# A minibinder against Haematococcus lacustris ethanolamine kinase

The target was ethanolamine kinase from Haematococcus lacustris.

Target sequence: MAEDAAVKEMGQPPGAESQDVPAVLSDAQLDKLCAEADLFALVSHTFWGIWALVQARYSPIDFDYLEYSAMRWREYHRRKPDTFTAAKQAFLPAA

Starting minibinder: MSESSRERVEKIRSKVSGFKQFLRELEEILEEHGTDEDAEFVSSLSSAMSSGDAEESVEAILDILDEYF

Co-folded model of the target and the binder:
Amino acid sequence: MAEDAAVKEMGQPPGAESQDVPAVLSDAQLDKLCAEADLFALVSHTFWGIWALVQARYSPIDFDYLEYSAMRWREYHRRKPDTFTAAKQAFLPAA
Amino acid sequence: MSESSRERVEKIRSKVSGFKQFLRELEEILEEHGTDEDAEFVSSLSSAMSSGDAEESVEAILDILDEYF
């Protein structure tokens, strides 16, 4: 019954069941999704921070790339401890 | 609350394609103008974010960030 319904819905690839977003999310599933989203946002601060340092040296555009980079790296360091803790708790629960 | 979290996930998925294009351009810029360390850092994270297993992806990202910054 449930297996037949899942097969009929064929909207998801085989083997993605462990990565599926169910219709009703438990607290643990929500923690994983939020932790992953926050981790990707943390990574984006590093990418934009690095990008801006290169632009500060090589871009002809009149924009304060150094200040932009400083802002992104400051946010990275500000958010890193809580983001790491949440990701470890949600995905890597080890003593 | 759970609808808000689902919306966040959907927004992340829709932005990943545009973010992948940005990463390709960033890697090109770093290869020409960046340090080898910055280029390796970005490439390693891009690879980790492309992993099909969320737990494996998260673990790799945390390891890379801990190693570099």

Nothing here was measured at the bench; the structures and outcomes are all computed predictions.

## The rim of the interface

The first trial combined Ser5Phe, His33Leu and Glu55Ile, and it underperformed the starting design badly in silico. In binder helix 1, Ser5 had grazed target Leu30 and Cys34, and His33 had rested on target Tyr58; Glu55, in helix 3, had just reached target Phe91 and Leu92. With these polar side chains made hydrophobic, the binder could not be placed reliably, and no single substitution could be blamed. The starting design remained the parent.

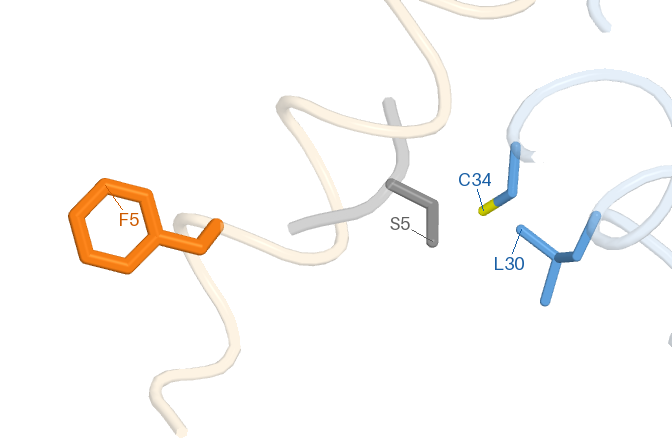
Ser5Phe overlaid on the parent's pose, with the old side chain gray, the new one orange, and target Leu30 and Cys34 blue. Each close-up shows one of several predicted models, with close polar atoms joined by dashes; a bond that most other predictions lack is treated as absent in the text.

Ser14Gln, in helix 1, performed about as well as the parent and was not kept. Neither side chain held a steady contact with the target.

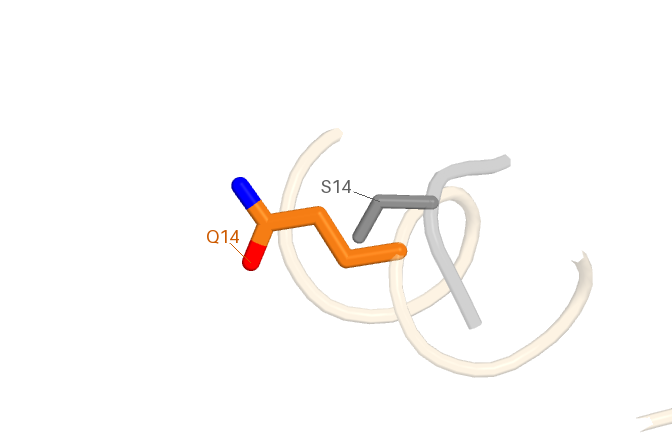
Ser14Gln, with the parent overlaid on the variant's pose and no target residue near enough to draw.

Arg13Ala, Glu55Phe and Glu59Ser together underperformed by a wide margin, leaving no dependable model of the complex. Binder Arg13 had made no lasting target contact, while Glu55 had brushed target Phe91 and Leu92, and Glu59 had leaned on that same leucine. Each substitution removed a charge, but their effects could not be separated.

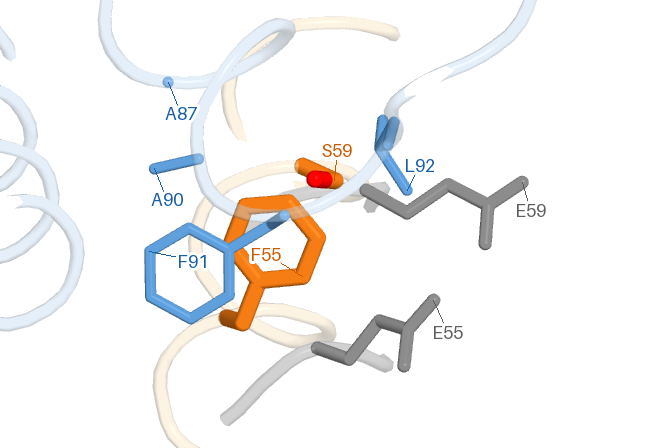
Glu55Phe and Glu59Ser overlaid on the parent's pose, near target Ala87, Ala90, Phe91 and Leu92.

With Asp66Ser, late in helix 3, the design stayed level with the parent, which was retained. The aspartate had lain against target Phe84 and the shorter serine hardly reached it, so this contact seemed to contribute little.

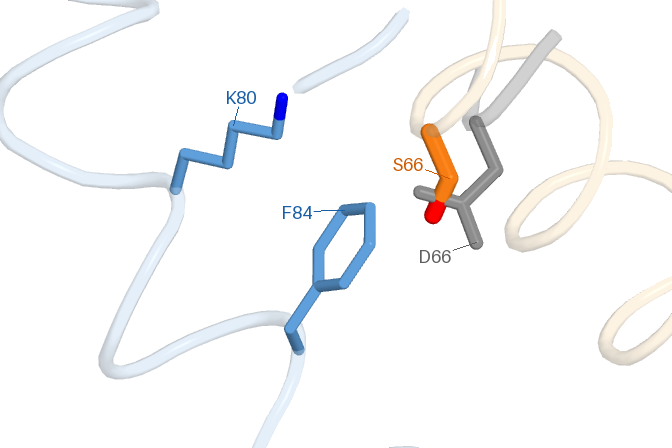
Asp66Ser beside target Lys80 and Phe84.

## The hydrophobic face around target Phe47

Met1Ser, Ile12Leu and Phe19Leu jointly outperformed the parent in silico and were carried forward. Binder residue 1 had no steady contact in either form. In helix 1, Leu12 kept the contact with target Ala37 and added Leu33, while Leu19 kept target Ser44 and Phe47 and added Phe40. The leucines may have fitted this largely nonpolar surface better, although the gain belonged to the set as a whole.

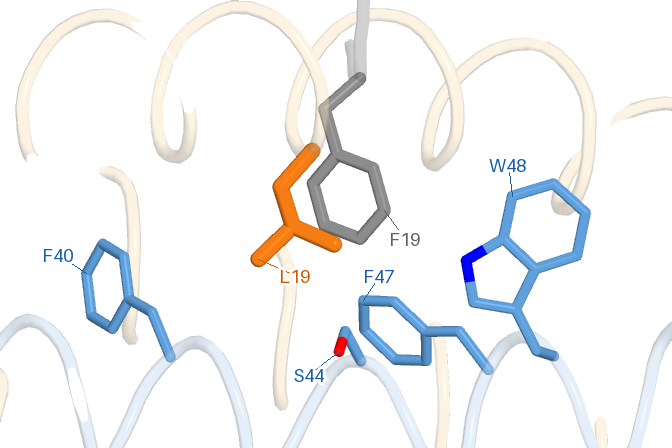
Phe19Leu among target Phe40, Ser44, Phe47 and Trp48.

Phe22Trp made no appreciable difference and was set aside. From helix 1, the phenylalanine had met target Phe47, Trp48 and Trp51. Tryptophan kept the first two but lost Trp51, so the larger ring brought no wider coverage of this aromatic cluster.

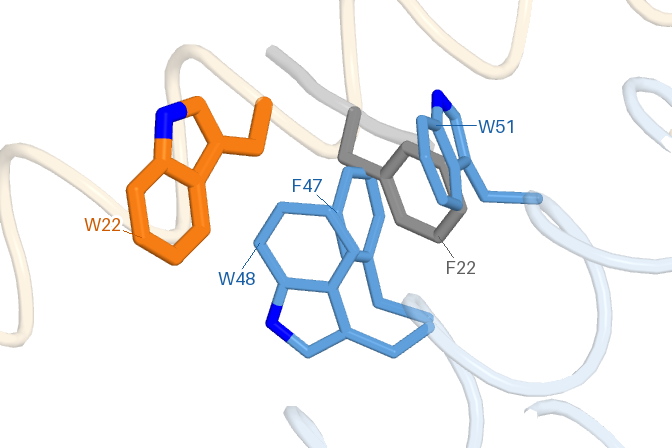
Phe22Trp beside target Phe47, Trp48 and Trp51.

The next trial, Leu19Ser with Leu26Glu and Leu65Ile, underperformed severely. Binder Leu19 had covered target Phe40, Ser44 and Phe47; Leu26 had sat against target Phe47 and Trp51; and Leu65, in helix 3, had met target Tyr76 and Phe84. No trustworthy binding arrangement emerged. Burying a hydroxyl and a carboxylate against aromatic rings would probably be costly, though the branching change at position 65 may also have mattered.

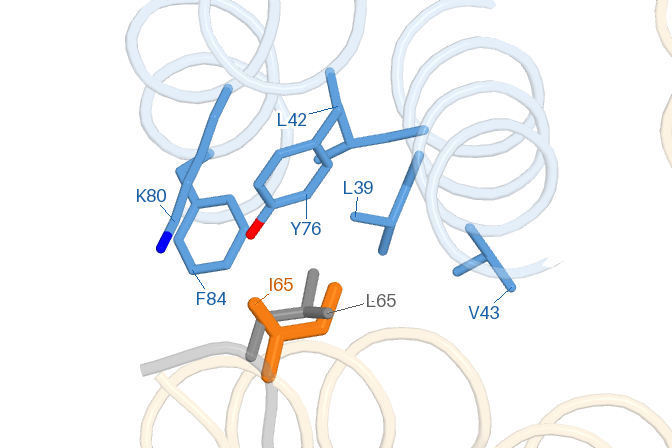
Leu65Ile among target Leu39, Leu42, Val43, Tyr76, Lys80 and Phe84.

Leu23Tyr, in helix 1, also underperformed, though less drastically. Leucine had touched only target Phe47. Tyrosine lay against target Val43 and Phe47 and hydrogen-bonded to their backbones and to Thr46. Elsewhere, binder Leu19 gained target Val43, His33 gained a backbone hydrogen bond with target Tyr58, and Glu55 formed a salt bridge with target Lys32. However, binder Leu19, Phe22 and Ile29 lost target Phe47, Trp51 and Val54, respectively. The bulky ring may have disturbed packing along the helix by more than the new bonds repaid.

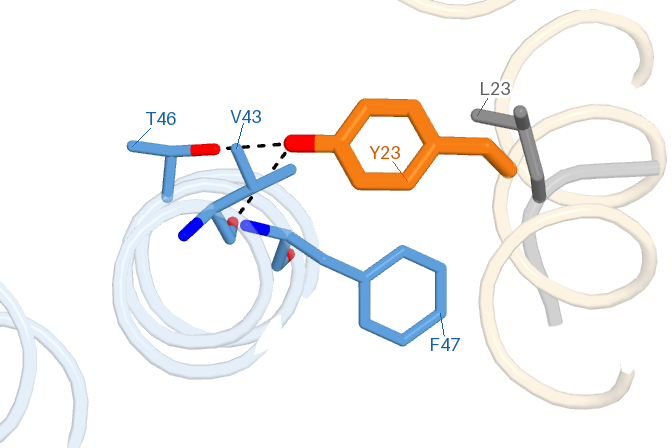
Leu23Tyr beside target Val43, Thr46 and Phe47.

Leu45Met, in helix 2, outperformed the parent and took its place. Methionine touched the same target residues as leucine, Val43 and Phe47, but binder Phe41, a turn away, now reached Phe47 too. An unbranched, flexible side chain plausibly let its neighbour settle against the target.

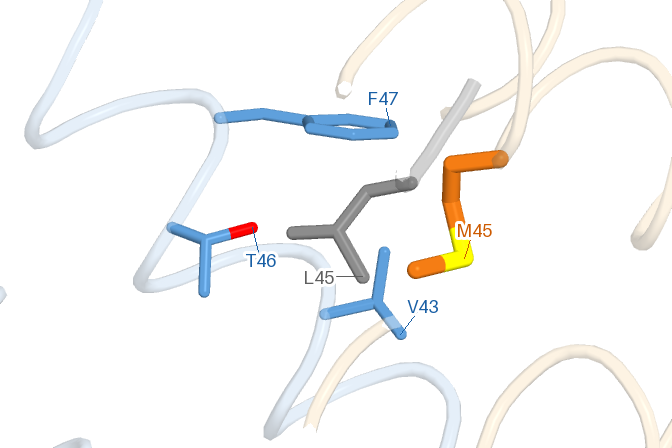
Leu45Met beside target Val43, Thr46 and Phe47.

## The flanks of helices 1 and 3

Tried again on this parent, Ser14Gln was once more neutral and was not adopted. The longer polar side chain still found no consistent partner on the target.

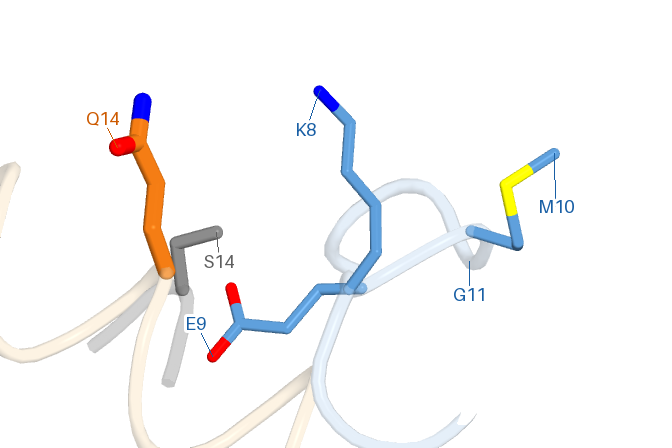
Ser14Gln near target Lys8, Glu9, Met10 and Gly11.

Val16Lys, in helix 1, roughly matched the parent, so valine stayed. Lysine preserved the packing against target Phe40 and added a salt bridge to target Glu36. The cost of stripping water from the charges may have cancelled the benefit of pairing them.

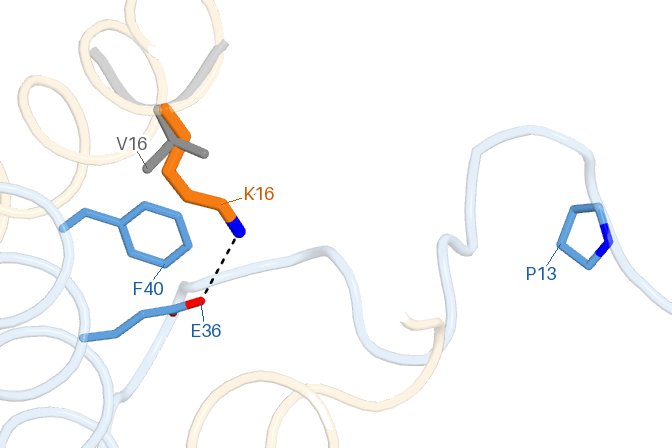
Val16Lys near target Pro13, Glu36 and Phe40.

Reversing the neighbouring charge with Lys15Glu left performance essentially unchanged, and the parent stood. Neither residue engaged the target steadily. Binder Glu55 lost its contact with target Phe91 at no evident cost.

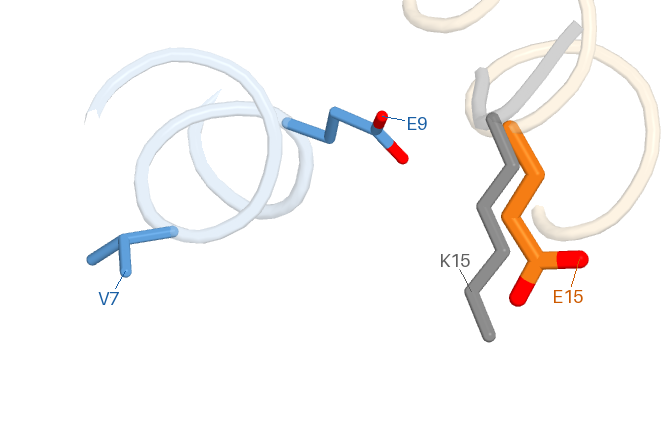
Lys15Glu near target Val7 and Glu9.

A variant carrying Val9Pro, Gly18Ser and Glu55Tyr underperformed heavily and could not be positioned with confidence. In the parent, Val9 had touched target Leu33, Gly18 had no regular partner, and Glu55 had rested on target Phe91. Proline may have disrupted helix 1, but this was also another failure involving replacement of Glu55.

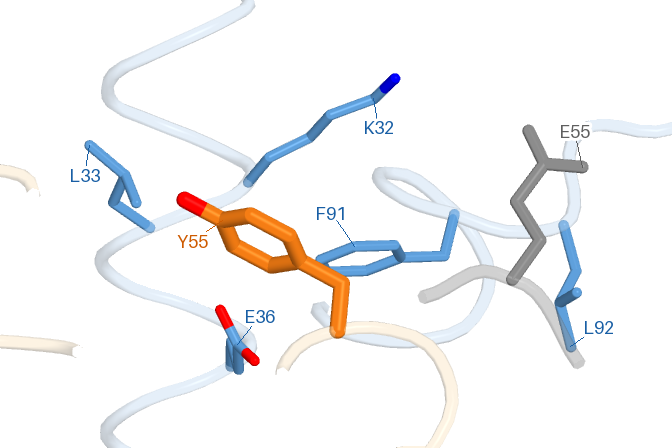
Glu55Tyr overlaid on the parent's pose, near target Lys32, Leu33, Glu36, Phe91 and Leu92.

Ser17Trp, Leu19Val and Phe69Ile together greatly underperformed in silico, and the binder shifted on the target. Position 17 had no steady contact before or after. Val19 lost the leucine's hold on target Phe40, Ser44 and Phe47. At the binder's C terminus, Ile69 lost the packing against target Trp73 and Tyr76 and the backbone hydrogen bond to Lys80. Binder Phe41 also left target Phe47, and the salt bridge from Asp66 to target Lys80 broke. The smaller side chains may have loosened both anchors, though the tryptophan could not be cleared.

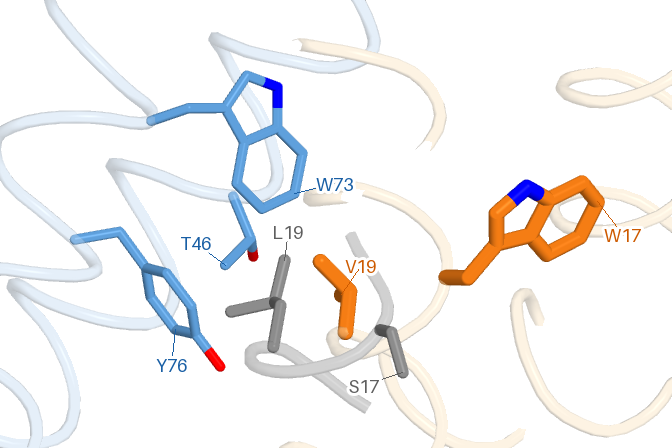
Leu19Val and Ser17Trp, with the parent overlaid on the variant's pose and target Thr46, Trp73 and Tyr76 drawn.

Ser17His alone was on a par with the parent and was not retained. Like serine, histidine made no persistent target contact, suggesting some tolerance at this position.

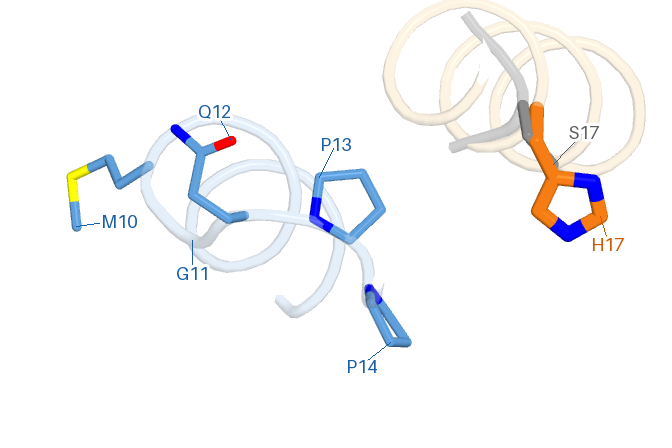
Ser17His near target Met10, Gly11, Gln12, Pro13 and Pro14.

Glu55Val alone underperformed sharply. The glutamate had lain against target Phe91, and with valine no reliable complex was predicted. Changing this residue could therefore have been enough to sink the earlier variants with isoleucine, phenylalanine or tyrosine here. The Phe91 contact did not explain it, having vanished harmlessly with Lys15Glu. A need for negative charge near target Lys32 was plausible, but no polar replacement tested that idea.

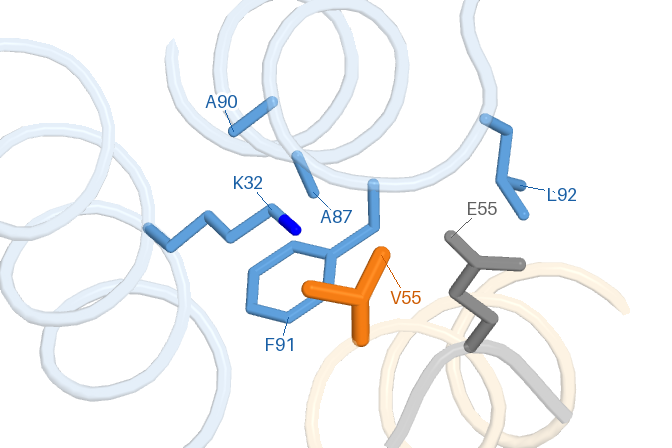
Glu55Val overlaid on the parent's pose, near target Lys32, Ala87, Ala90, Phe91 and Leu92.

## Helix 1 against target Phe47

Leu23Met outperformed the parent in silico and was kept. Both side chains touched target Phe47, while binder Met49 lost its contact with that ring, so the contacts did not account for the gain. Perhaps a slim, flexible side chain suited this space better than branched leucine or bulky tyrosine.

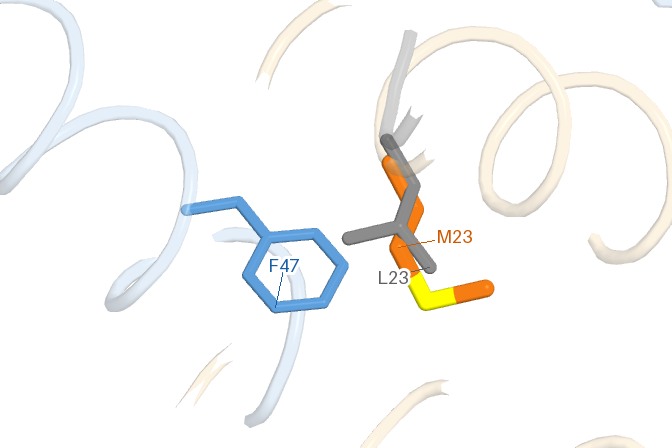
Leu23Met beside target Phe47.

## The whole interface

The best design carried Met1Ser, Ile12Leu, Phe19Leu, Leu23Met and Leu45Met. It far outperformed the starting design in silico, and its interface was predicted with confidence.

Final minibinder: SSESSRERVEKLRSKVSGLKQFMRELEEILEEHGTDEDAEFVSSMSSAMSSGDAEESVEAILDILDEYF

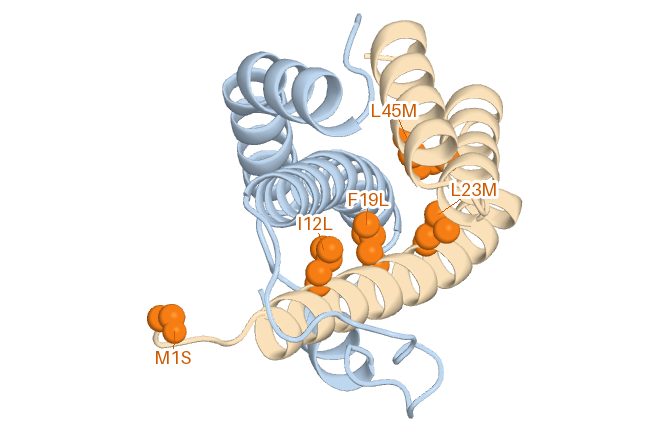
The final complex, with the target pale blue, the binder pale orange and the substituted side chains as orange spheres.

The predictions favored a closely fitted hydrophobic surface around target Phe47, built from binder Leu19, Phe22, Met23 and Leu26 in helix 1 and Phe41, Val42 and Met45 in helix 2. Flexible methionines at 23 and 45 each helped on their own, whereas leucines at 12 and 19 were supported only as part of a group. Nonpolar binder residues Val16, Met49 and Ile61 extended this surface over target Phe40.

Along helix 3, the favored design kept aliphatic Val58, Leu62 and Leu65 against a target patch including Leu39, Phe84 and Phe91, followed by aromatic Phe69 against target Trp73 and Tyr76. It also kept Glu55, which formed a salt bridge with target Lys32 in the final model.

The predictions argued against hydrophobic or aromatic replacements for Glu55 and against tyrosine at 23. Less certainly, because the substitutions came in groups, they disfavored polar residues at 19 and 26, smaller side chains in place of Leu19 and Phe69, and proline within helix 1. The single substitutions at 14, 15, 17 and 66, a larger ring at 22 and an extra salt bridge from 16 brought no predicted advantage.